Researcher: The target is a thioesterase from Actinomycetota: MSGQVRTTIGVRWADLDALGHVNNATFLTYLEEARDAFMRQTLGDVFLDMVIVRIEIDYRAEIPAGTSNVEVTCALESIGTSSIRTREQILLPDGTVAAEAMTVAVVRDREARTSRPWTDDERSALGSIDT

The starting antibody Fv, numbered sequentially along each chain, is: VH: DVQLQQSGAELVRPGASVKLSCKASGYTFTSLVIHWVKQTPVHGLEWIGAISVLSDFSAYSQKFKGKATKTADKSSSTAYMELRSLTSEDSAVYYCTIQIISSDYLGYWGQGTLVTVSS VL: DIVMTQSPKSMSMSVGERVTLSCKASENIKNYLSWYQQKPEQSPKLLIYGASSRYTGVPDRFTGSGSATDFTLTLSSVQAEDLADYYCGQFGFMPGTFGAGTKLELK

Predicted complex (target, then binder):
């Protein structure tokens, strides 16, 4: 599991819906926390230039009320010219996969407001993870 | 504005039970999380537990499990807390306080209910 | 349960002094930390939410700061009406918890 970020996320009162489960939209918020940690750890301040352009999510199980924490993982799947693809999961305390996602993020040139190629240093940092 | 009106002071004997009430007005009741807080001079503010009116889910401090039971009545916009098997250690001021479910803080507080357990 | 540890337990101050109160969480609570003031014979009232946001009507001399596990409440110039007990707490995550409080007294 080299290069994977694993983050413990507390379930909040605000996360619950009327059916007594975590609202499905909130799963994306949980995934974002792990993804942000992964990008910040790997790319430092370049993280602030990243934009999400695609998320594919499968909901596998409910997160019931009374769940204190979930584990959220983010791992590099592939590197494009100006993008990365990450594999992401939300795990219940018993190890059940509650959700799986694949996310595409693009690096932007802050001044030009367009995508840009990875620099050699950035690509090297990402390549040291993607094996 | 949200307002909370708590029931009046209680003088009770050891071993009895008491049921405290907290009527909420000025906001959608189902959007509230109702918290209960005990206060004594020795311990200060102690969180007892809360109930989400929306989800009908309750959480308790480990210390107060088995001592306190909370309910909410949507038709009267009133939260209740029952304290059982009272001892002198249960003598305290009890507050209800609310969190609007989209927030993360206790924005509105009741006036408090004094419970005195005396033999 | 997330444990909230406040320090000092009490503090004696003169009017006009700068005061800093500490609150430490046993787990990362992001910025979901709130501060409460309780004056004698009154209900508690909210001062700071989101670690650093002043609630309506709270004077500018109250400043909250910190994140994750380490939080502070600073009074830039203590006034006589600031004599109170001060509590930190978190009520976003389940279950909620208070710190034990800090008593602010005049010398």
């Amino acid at each position: 599991m080299s290069g994977q970020v694993r983050t413990t996320i507390g379930v909040r009162w605000a996360d619950l819906d009327a059916l007594g489960h975590v609202n499905n939209a909130t799963f994306l918020t949980y995934l974002e926390e792990a993804r942000d940690a992964f990008m910040r750890q790997t790319l430092g301040d370049v993280f602030l230039d990243m934009v999400i352009v695609r998320i594919e999510i499968d909901y596998r199980a409910e997160i019931p009320a009374g769940t204190s924490n979930v584990e959220v993982t983010c791992a590099l799947e592939s590197i494009g010219t100006s993008s990365i693809r990450t594999r992401e999961q939300i795990l219940l305390p018993d190890g059940t996969v509650a959700a799986e996602a694949m996310t595409v993020a693009v690096v932007r040139d802050r001044e030009a407001r367009t995508s840009r190629p990875w620099t050699d240093d950035e690509r090297s940092a990402l390549g040291s993870i993607d094996t | 504005d949200v307002q909370l009106q708590q029931s009046g002071a209680e003088l009770v004997r050891p071993g009895a039970s008491v049921k405290l009430s907290c009527k909420a007005s000025g906001y959608t009741f189902t959007s509230l999380v109702i918290h209960w807080v005990k206060q004594t001079p020795v311990h200060g503010l102690e969180w007892i537990g809360a109930i989400s009116v929306l989800s009908d889910f309750s959480a308790y401090s480990q210390k107060f499990k088995g001592k306190a039971t909370k309910t909410a009545d949507k038709s009267s916009s009133t939260a209740y807390m029952e304290l059982r098997s009272l001892t002198s250690e249960d003598s305290a001021v009890y507050y209800c306080t609310i969190q609007i479910i989209s927030s993360d803080y206790l924005g509105y507080w009741g006036q408090g209910t004094l419970v005195t357990v005396s033999s | 349960d997330i444990v909230m540890t406040q320090s000092p337990k009490s503090m004696s101050m003169s009017v006009g002094e700068r005061v800093t109160l500490s609150c430490k969480a046993s787990e990362n609570i992001k910025n979901y930390l709130s501060w409460y003031q309780q004056k004698p014979e009154q209900s508690p009232k909210l001062l700071i939410y989101g670690a650093s946001s002043r609630y309506t009507g709270v004077p500018d001399r109250f400043t909250g700061s910190g994140s994750a596990t380490d939080f502070t409440l600073t009074l830039s110039s203590v006034q006589a009406e600031d004599l109170a007990d001060y509590y930190c707490g978190q009520f976003g995550f389940m279950p909620g918890t208070f710190g034990a409080g800090t008593k602010l007294e005049l010398k």

Modeller: Every structure and outcome here is computed, and none has been measured.

Researcher: What does H:D104S do, in the heavy chain's CDR-H3?

Modeller: Predicted binding is reduced. The aspartate forms a salt bridge with target R12 (target residues carry no prefix), and with serine the model finds no reliable pose. Losing that charge pairing is a plausible cause. The starting design remains the parent.

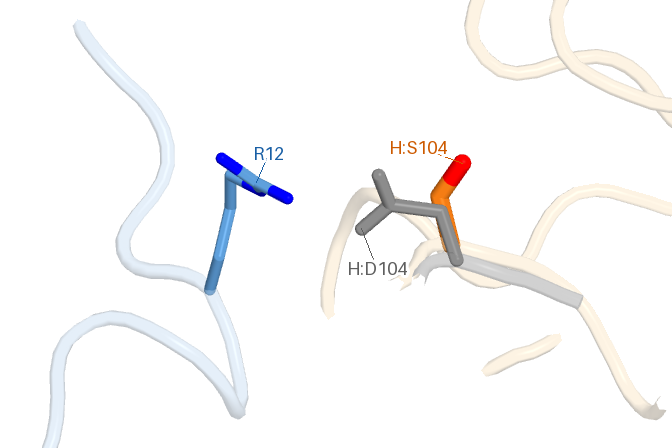
H:D104S near target R12, overlaid on the parent's pose, with the old side chain gray, the new one orange and target residues blue. These views use one predicted model apiece and draw its polar contacts as dashes; the text goes by what most predictions agree on, which may be fewer bonds.

Researcher: And H:S52I, in CDR-H2?

Modeller: It underperforms in silico and is dropped. The serine rests against W13, while the variant cannot be placed with confidence. Isoleucine branches close to the backbone, which may fit poorly here.

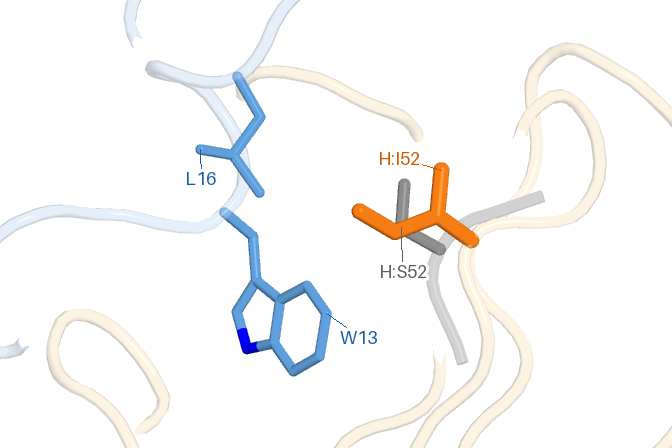
H:S52I overlaid on the parent's pose, beside target W13 and L16.

Researcher: What about L:G92S with L:F93Y, in the light chain's CDR-L3?

Modeller: Predicted binding is improved, and this becomes the parent. Serine keeps the glycine's backbone hydrogen bond with W13 and adds a hydrogen bond to R12. Tyrosine lies against G10 and R12, as phenylalanine does. The added bond may help, but neither swap is tested alone.

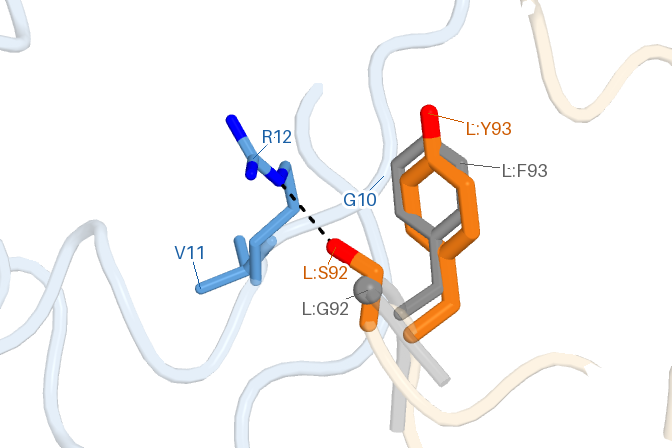
L:G92S and L:F93Y with target G10, V11 and R12.

Researcher: Next come H:F57I, H:I101E, L:F91L and L:S92I.

Modeller: That variant is far less likely to bind, by the model, so the parent stays. In the parent, H:F57 in CDR-H2 covers W13, A65 and G66, and L:S92 bonds to R12 and W13. H:I101 and L:F91 only graze the W13 region. No dependable pose emerges afterwards, and the blame cannot be divided.

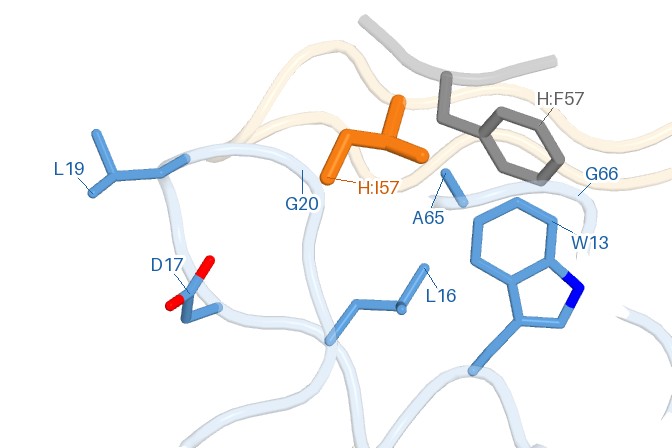
H:F57I with nearby target residues including W13, L16, A65 and G66.

Researcher: How does H:F57W fare alone?

Modeller: Predicted binding is greatly reduced, and the swap is discarded. Phenylalanine's fit against W13, A65 and G66 gives way to an uncertain pose. Being aromatic is evidently not enough, and the larger ring system may not fit.

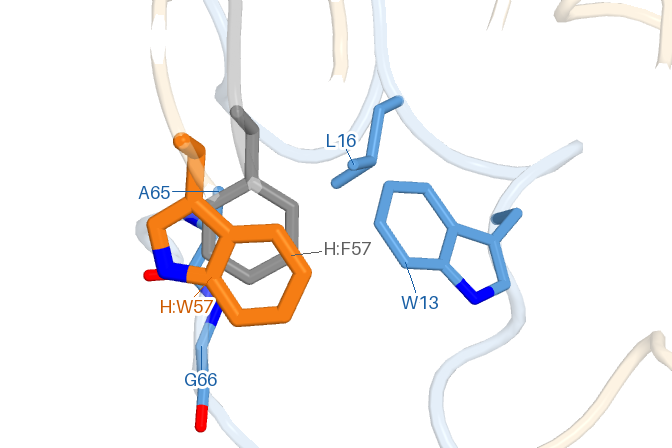
H:F57W with target W13, L16, A65 and G66.

Researcher: And L:M94I, in CDR-L3?

Modeller: It outperforms the parent in silico and replaces it. Both side chains touch W13, and the stiffer isoleucine may hold that contact better. The contacts don't explain the gain, though: the H:D104 salt bridge with R12 actually disappears.

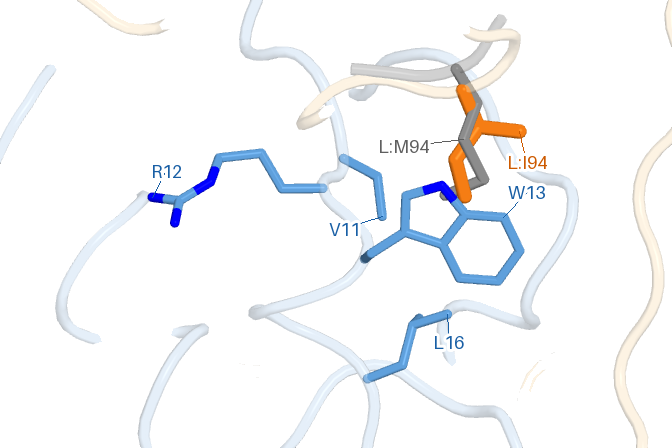
L:M94I with target V11, R12, W13 and L16.

Researcher: What if H:L54A, in CDR-H2, accompanies the reversions L:S92G and L:Y93F?

Modeller: Predicted binding is reduced, and the parent stands. Alanine still reaches A18 and phenylalanine still meets G10 and R12. Glycine keeps the backbone bond with W13 but loses serine's bond to R12. The H:D104 salt bridge returns, so that bridge alone doesn't decide the outcome.

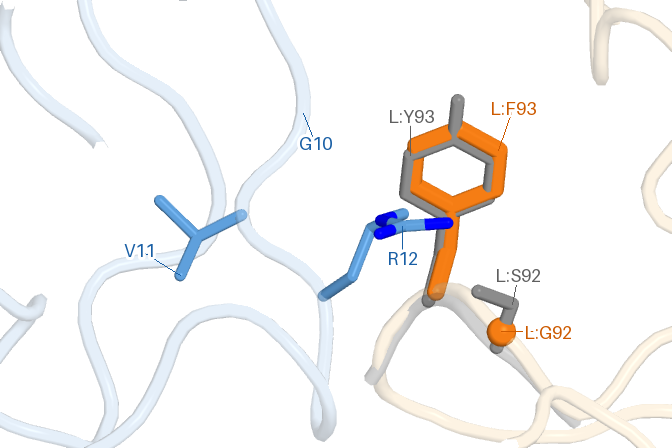
L:S92G and L:Y93F with target G10, V11 and R12.

Researcher: What happens with L:F91M?

Modeller: The model makes it less likely to bind, so it is set aside. Either residue only brushes W13, but neighbouring L:S92 loses its hydrogen bond to R12. The effect may be indirect, through the shape of CDR-L3.

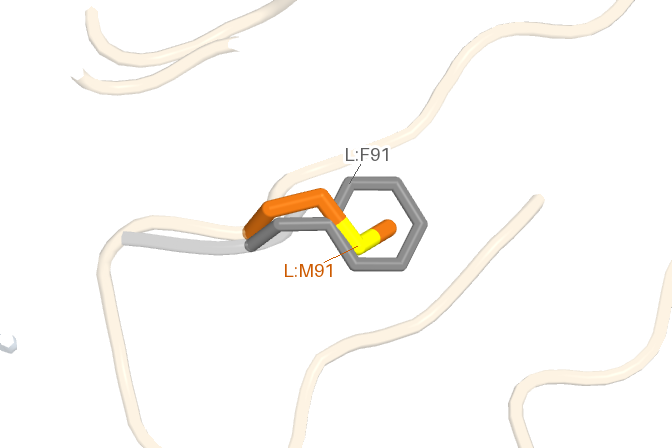
L:F91M, with no target residue close enough to be drawn.

Researcher: Now H:S55G and H:A59Y, both in CDR-H2, with L:S92D?

Modeller: They underperform badly in silico and aren't kept. In the parent, H:S55 skims D17 through G20, H:A59 sits against W13, and L:S92 bonds to R12 and W13. The variant has no trustworthy pose. Tyrosine could crowd W13, but this step cannot isolate that.

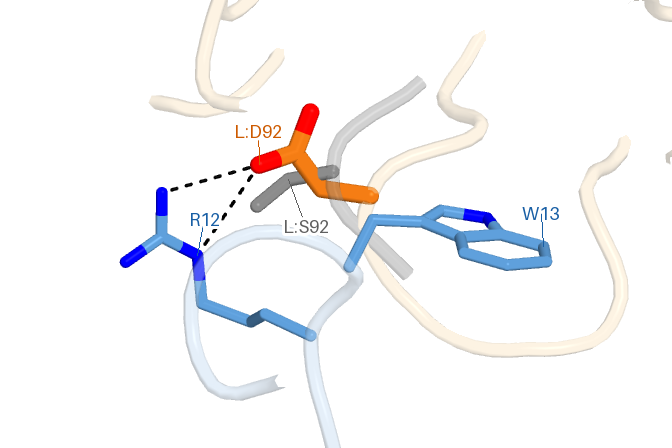
L:S92D with target R12 and W13.

Researcher: And H:S55G with L:S92F?

Modeller: Predicted binding is sharply reduced, leaving the parent in place. Again no pose is convincing. Glycine may loosen CDR-H2, or a bulky ring may disrupt the bonds serine makes to R12 and W13.

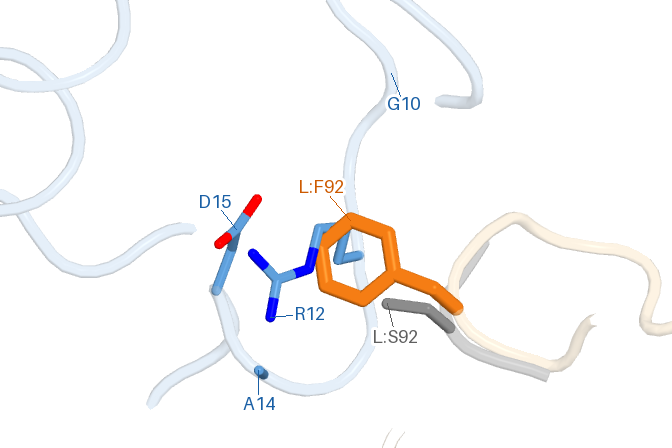
L:S92F overlaid on the parent's pose, near target G10, R12, A14 and D15.

Researcher: What do H:S52L, H:L54V and L:P95L do together?

Modeller: This design is more likely to bind, by the model, and becomes the parent. H:L52 touches L16 as well as W13, H:V54 retains A18, and L:L95 just reaches S68, where proline has no steady contact. L:I94 gains packing and a backbone hydrogen bond with V11, and the H:D104 salt bridge is back.

Researcher: How does that square with H:S52I?

Modeller: Size alone can't explain that result, since leucine is equally large. Leucine branches farther from the backbone, which may suit this nonpolar patch, though the accompanying swaps could also contribute.

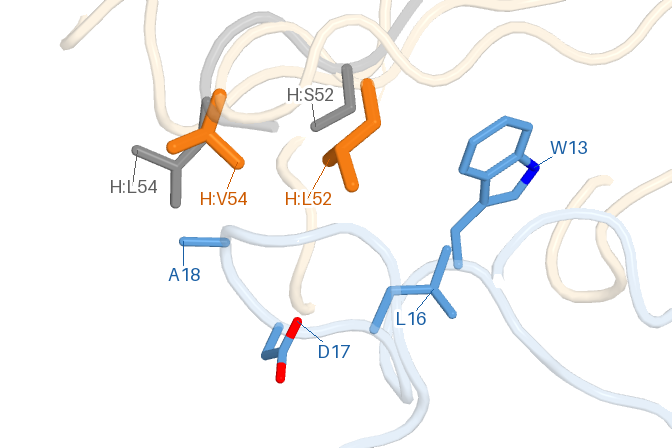
H:S52L and H:L54V with target W13, L16, D17 and A18.

Researcher: Then H:L52E, L:Y93R and L:I94M?

Modeller: Predicted binding is reduced, so none is kept. Glutamate puts a charge against nonpolar W13 and L16. Arginine keeps G10 and makes a backbone bond to W13, but leaves the like-charged R12. Methionine touches V11, R12, W13 and L16, yet loses isoleucine's backbone bonds. L:S92 also lets go of R12. Any of these could matter.

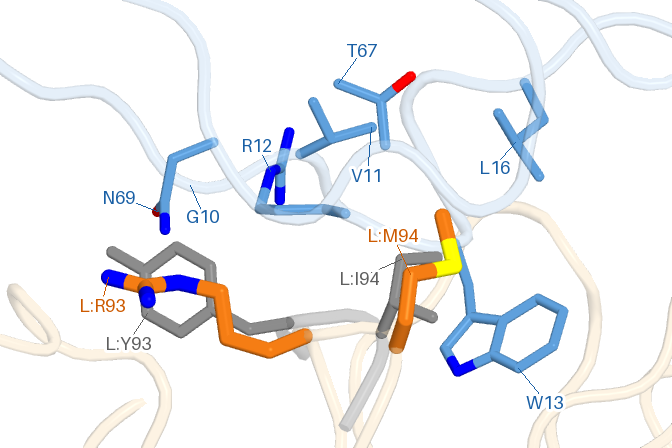
L:Y93R and L:I94M with target residues including G10, V11, R12 and W13.

Researcher: What about H:Q99L, H:I101N and H:L106S in CDR-H3, plus L:F91M?

Modeller: The combination outperforms the parent in silico, and all of it carries forward. Leucine replaces polar glutamine against W13. H:I101N gives up faint contacts with W13, A14 and L16, H:106 still has no steady contact, and L:91 stays marginal. H:H35 now meets W13 and L:Y93 gains a backbone bond to it, while L:S92 loses its bond to R12. A snugger setting for W13 may explain the gain. L:F91M underperforms alone in an earlier parent, so it may be helped or outweighed here.

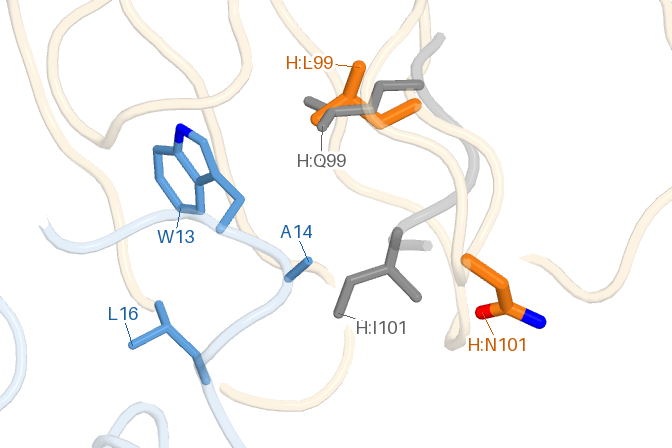
H:Q99L and H:I101N with target W13, A14 and L16.

Researcher: How do H:F57Y, L:S92D and L:Y93D fare?

Modeller: Predicted binding is greatly reduced, and the parent stays. Tyrosine keeps the ring's contacts and adds a hydrogen bond to G66's backbone, while L:D92 retains the backbone bond with W13. L:D93 forms a salt bridge with R12 but loses the packing on G10 and R12. Meanwhile H:D104 loses its bridge, and positively charged L:K30 ends up near R12. The new bonds seem not to repay that rearrangement.

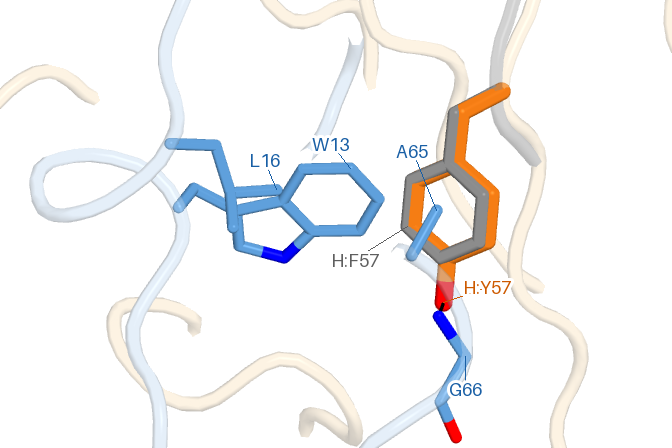
H:F57Y with target W13, L16, A65 and G66.

Researcher: And H:A50V and H:V54A in CDR-H2, L:Y32W in CDR-L1, and L:I94N?

Modeller: They are much less likely to bind, by the model, and are dropped. H:V50 still touches W13 and H:A54 still touches A18, but L:W32 loses tyrosine's hydrogen bond to R12. Asparagine bonds to S68 and keeps the backbone bond to W13, while giving up V11 and the packing on W13. Elsewhere, H:V33 loses W13, H:L52 loses L16 and H:S55 loses L19. The nonpolar core appears to loosen, with no single swap identifiable as the cause.

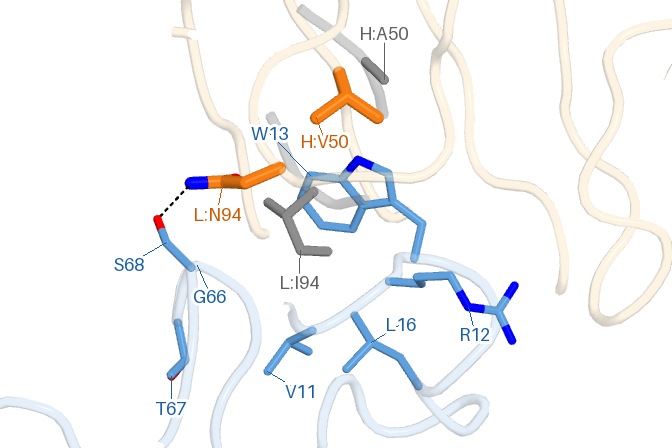
H:A50V and L:I94N with target residues including V11, W13 and S68.

Researcher: What does H:L99V do?

Modeller: Predicted binding is essentially unchanged, so the parent is retained. The shorter valine loses steady contact with W13, which suggests that this particular contact contributes little.

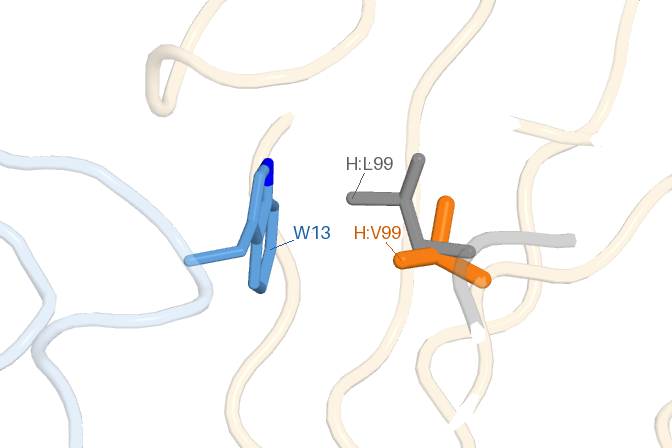
H:L99V beside target W13.

Researcher: Which design is best overall?

Modeller: The one carrying H:S52L, H:L54V, H:Q99L, H:I101N, H:L106S, L:F91M, L:G92S, L:F93Y, L:M94I and L:P95L. It far outperforms the start in silico, with a confidently predicted interface.

Its sequence is: VH: DVQLQQSGAELVRPGASVKLSCKASGYTFTSLVIHWVKQTPVHGLEWIGAILVVSDFSAYSQKFKGKATKTADKSSSTAYMELRSLTSEDSAVYYCTILINSSDYSGYWGQGTLVTVSS VL: DIVMTQSPKSMSMSVGERVTLSCKASENIKNYLSWYQQKPEQSPKLLIYGASSRYTGVPDRFTGSGSATDFTLTLSSVQAEDLADYYCGQMSYILGTFGAGTKLELK

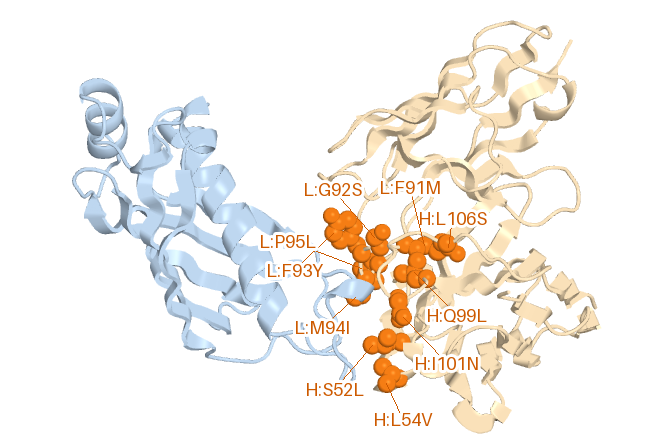
The final complex, with the target pale blue, the binder pale orange and side chains that differ from the start as orange spheres.

Researcher: What does this target want from a binder?

Modeller: The predictions favor a largely nonpolar pocket around W13, lined by H:V33, H:H35, H:A50, H:L52, H:F57, H:A59 and L:I94, with leucine or valine acceptable at H:99. Single swaps support phenylalanine over tryptophan at H:57 and isoleucine over methionine at L:94. H:L52 extends the packing to L16, while H:V54 and H:S55 cover A18 and L19.

CDR-L3 supplies backbone hydrogen bonds to V11 and W13, with a small serine at L:92 and an aromatic ring at L:93 favored. R12 suits the hydroxyl of L:Y32 and the acid of H:D104, although that bridge comes and goes. L:K30 pairs with E33.

The predictions disfavor isoleucine at H:52 and serine at H:104. On weaker evidence from combined swaps, they also disfavor bulky or acidic residues at L:92, charges at H:52 or L:93, and trading nonpolar packing for extra polar bonds.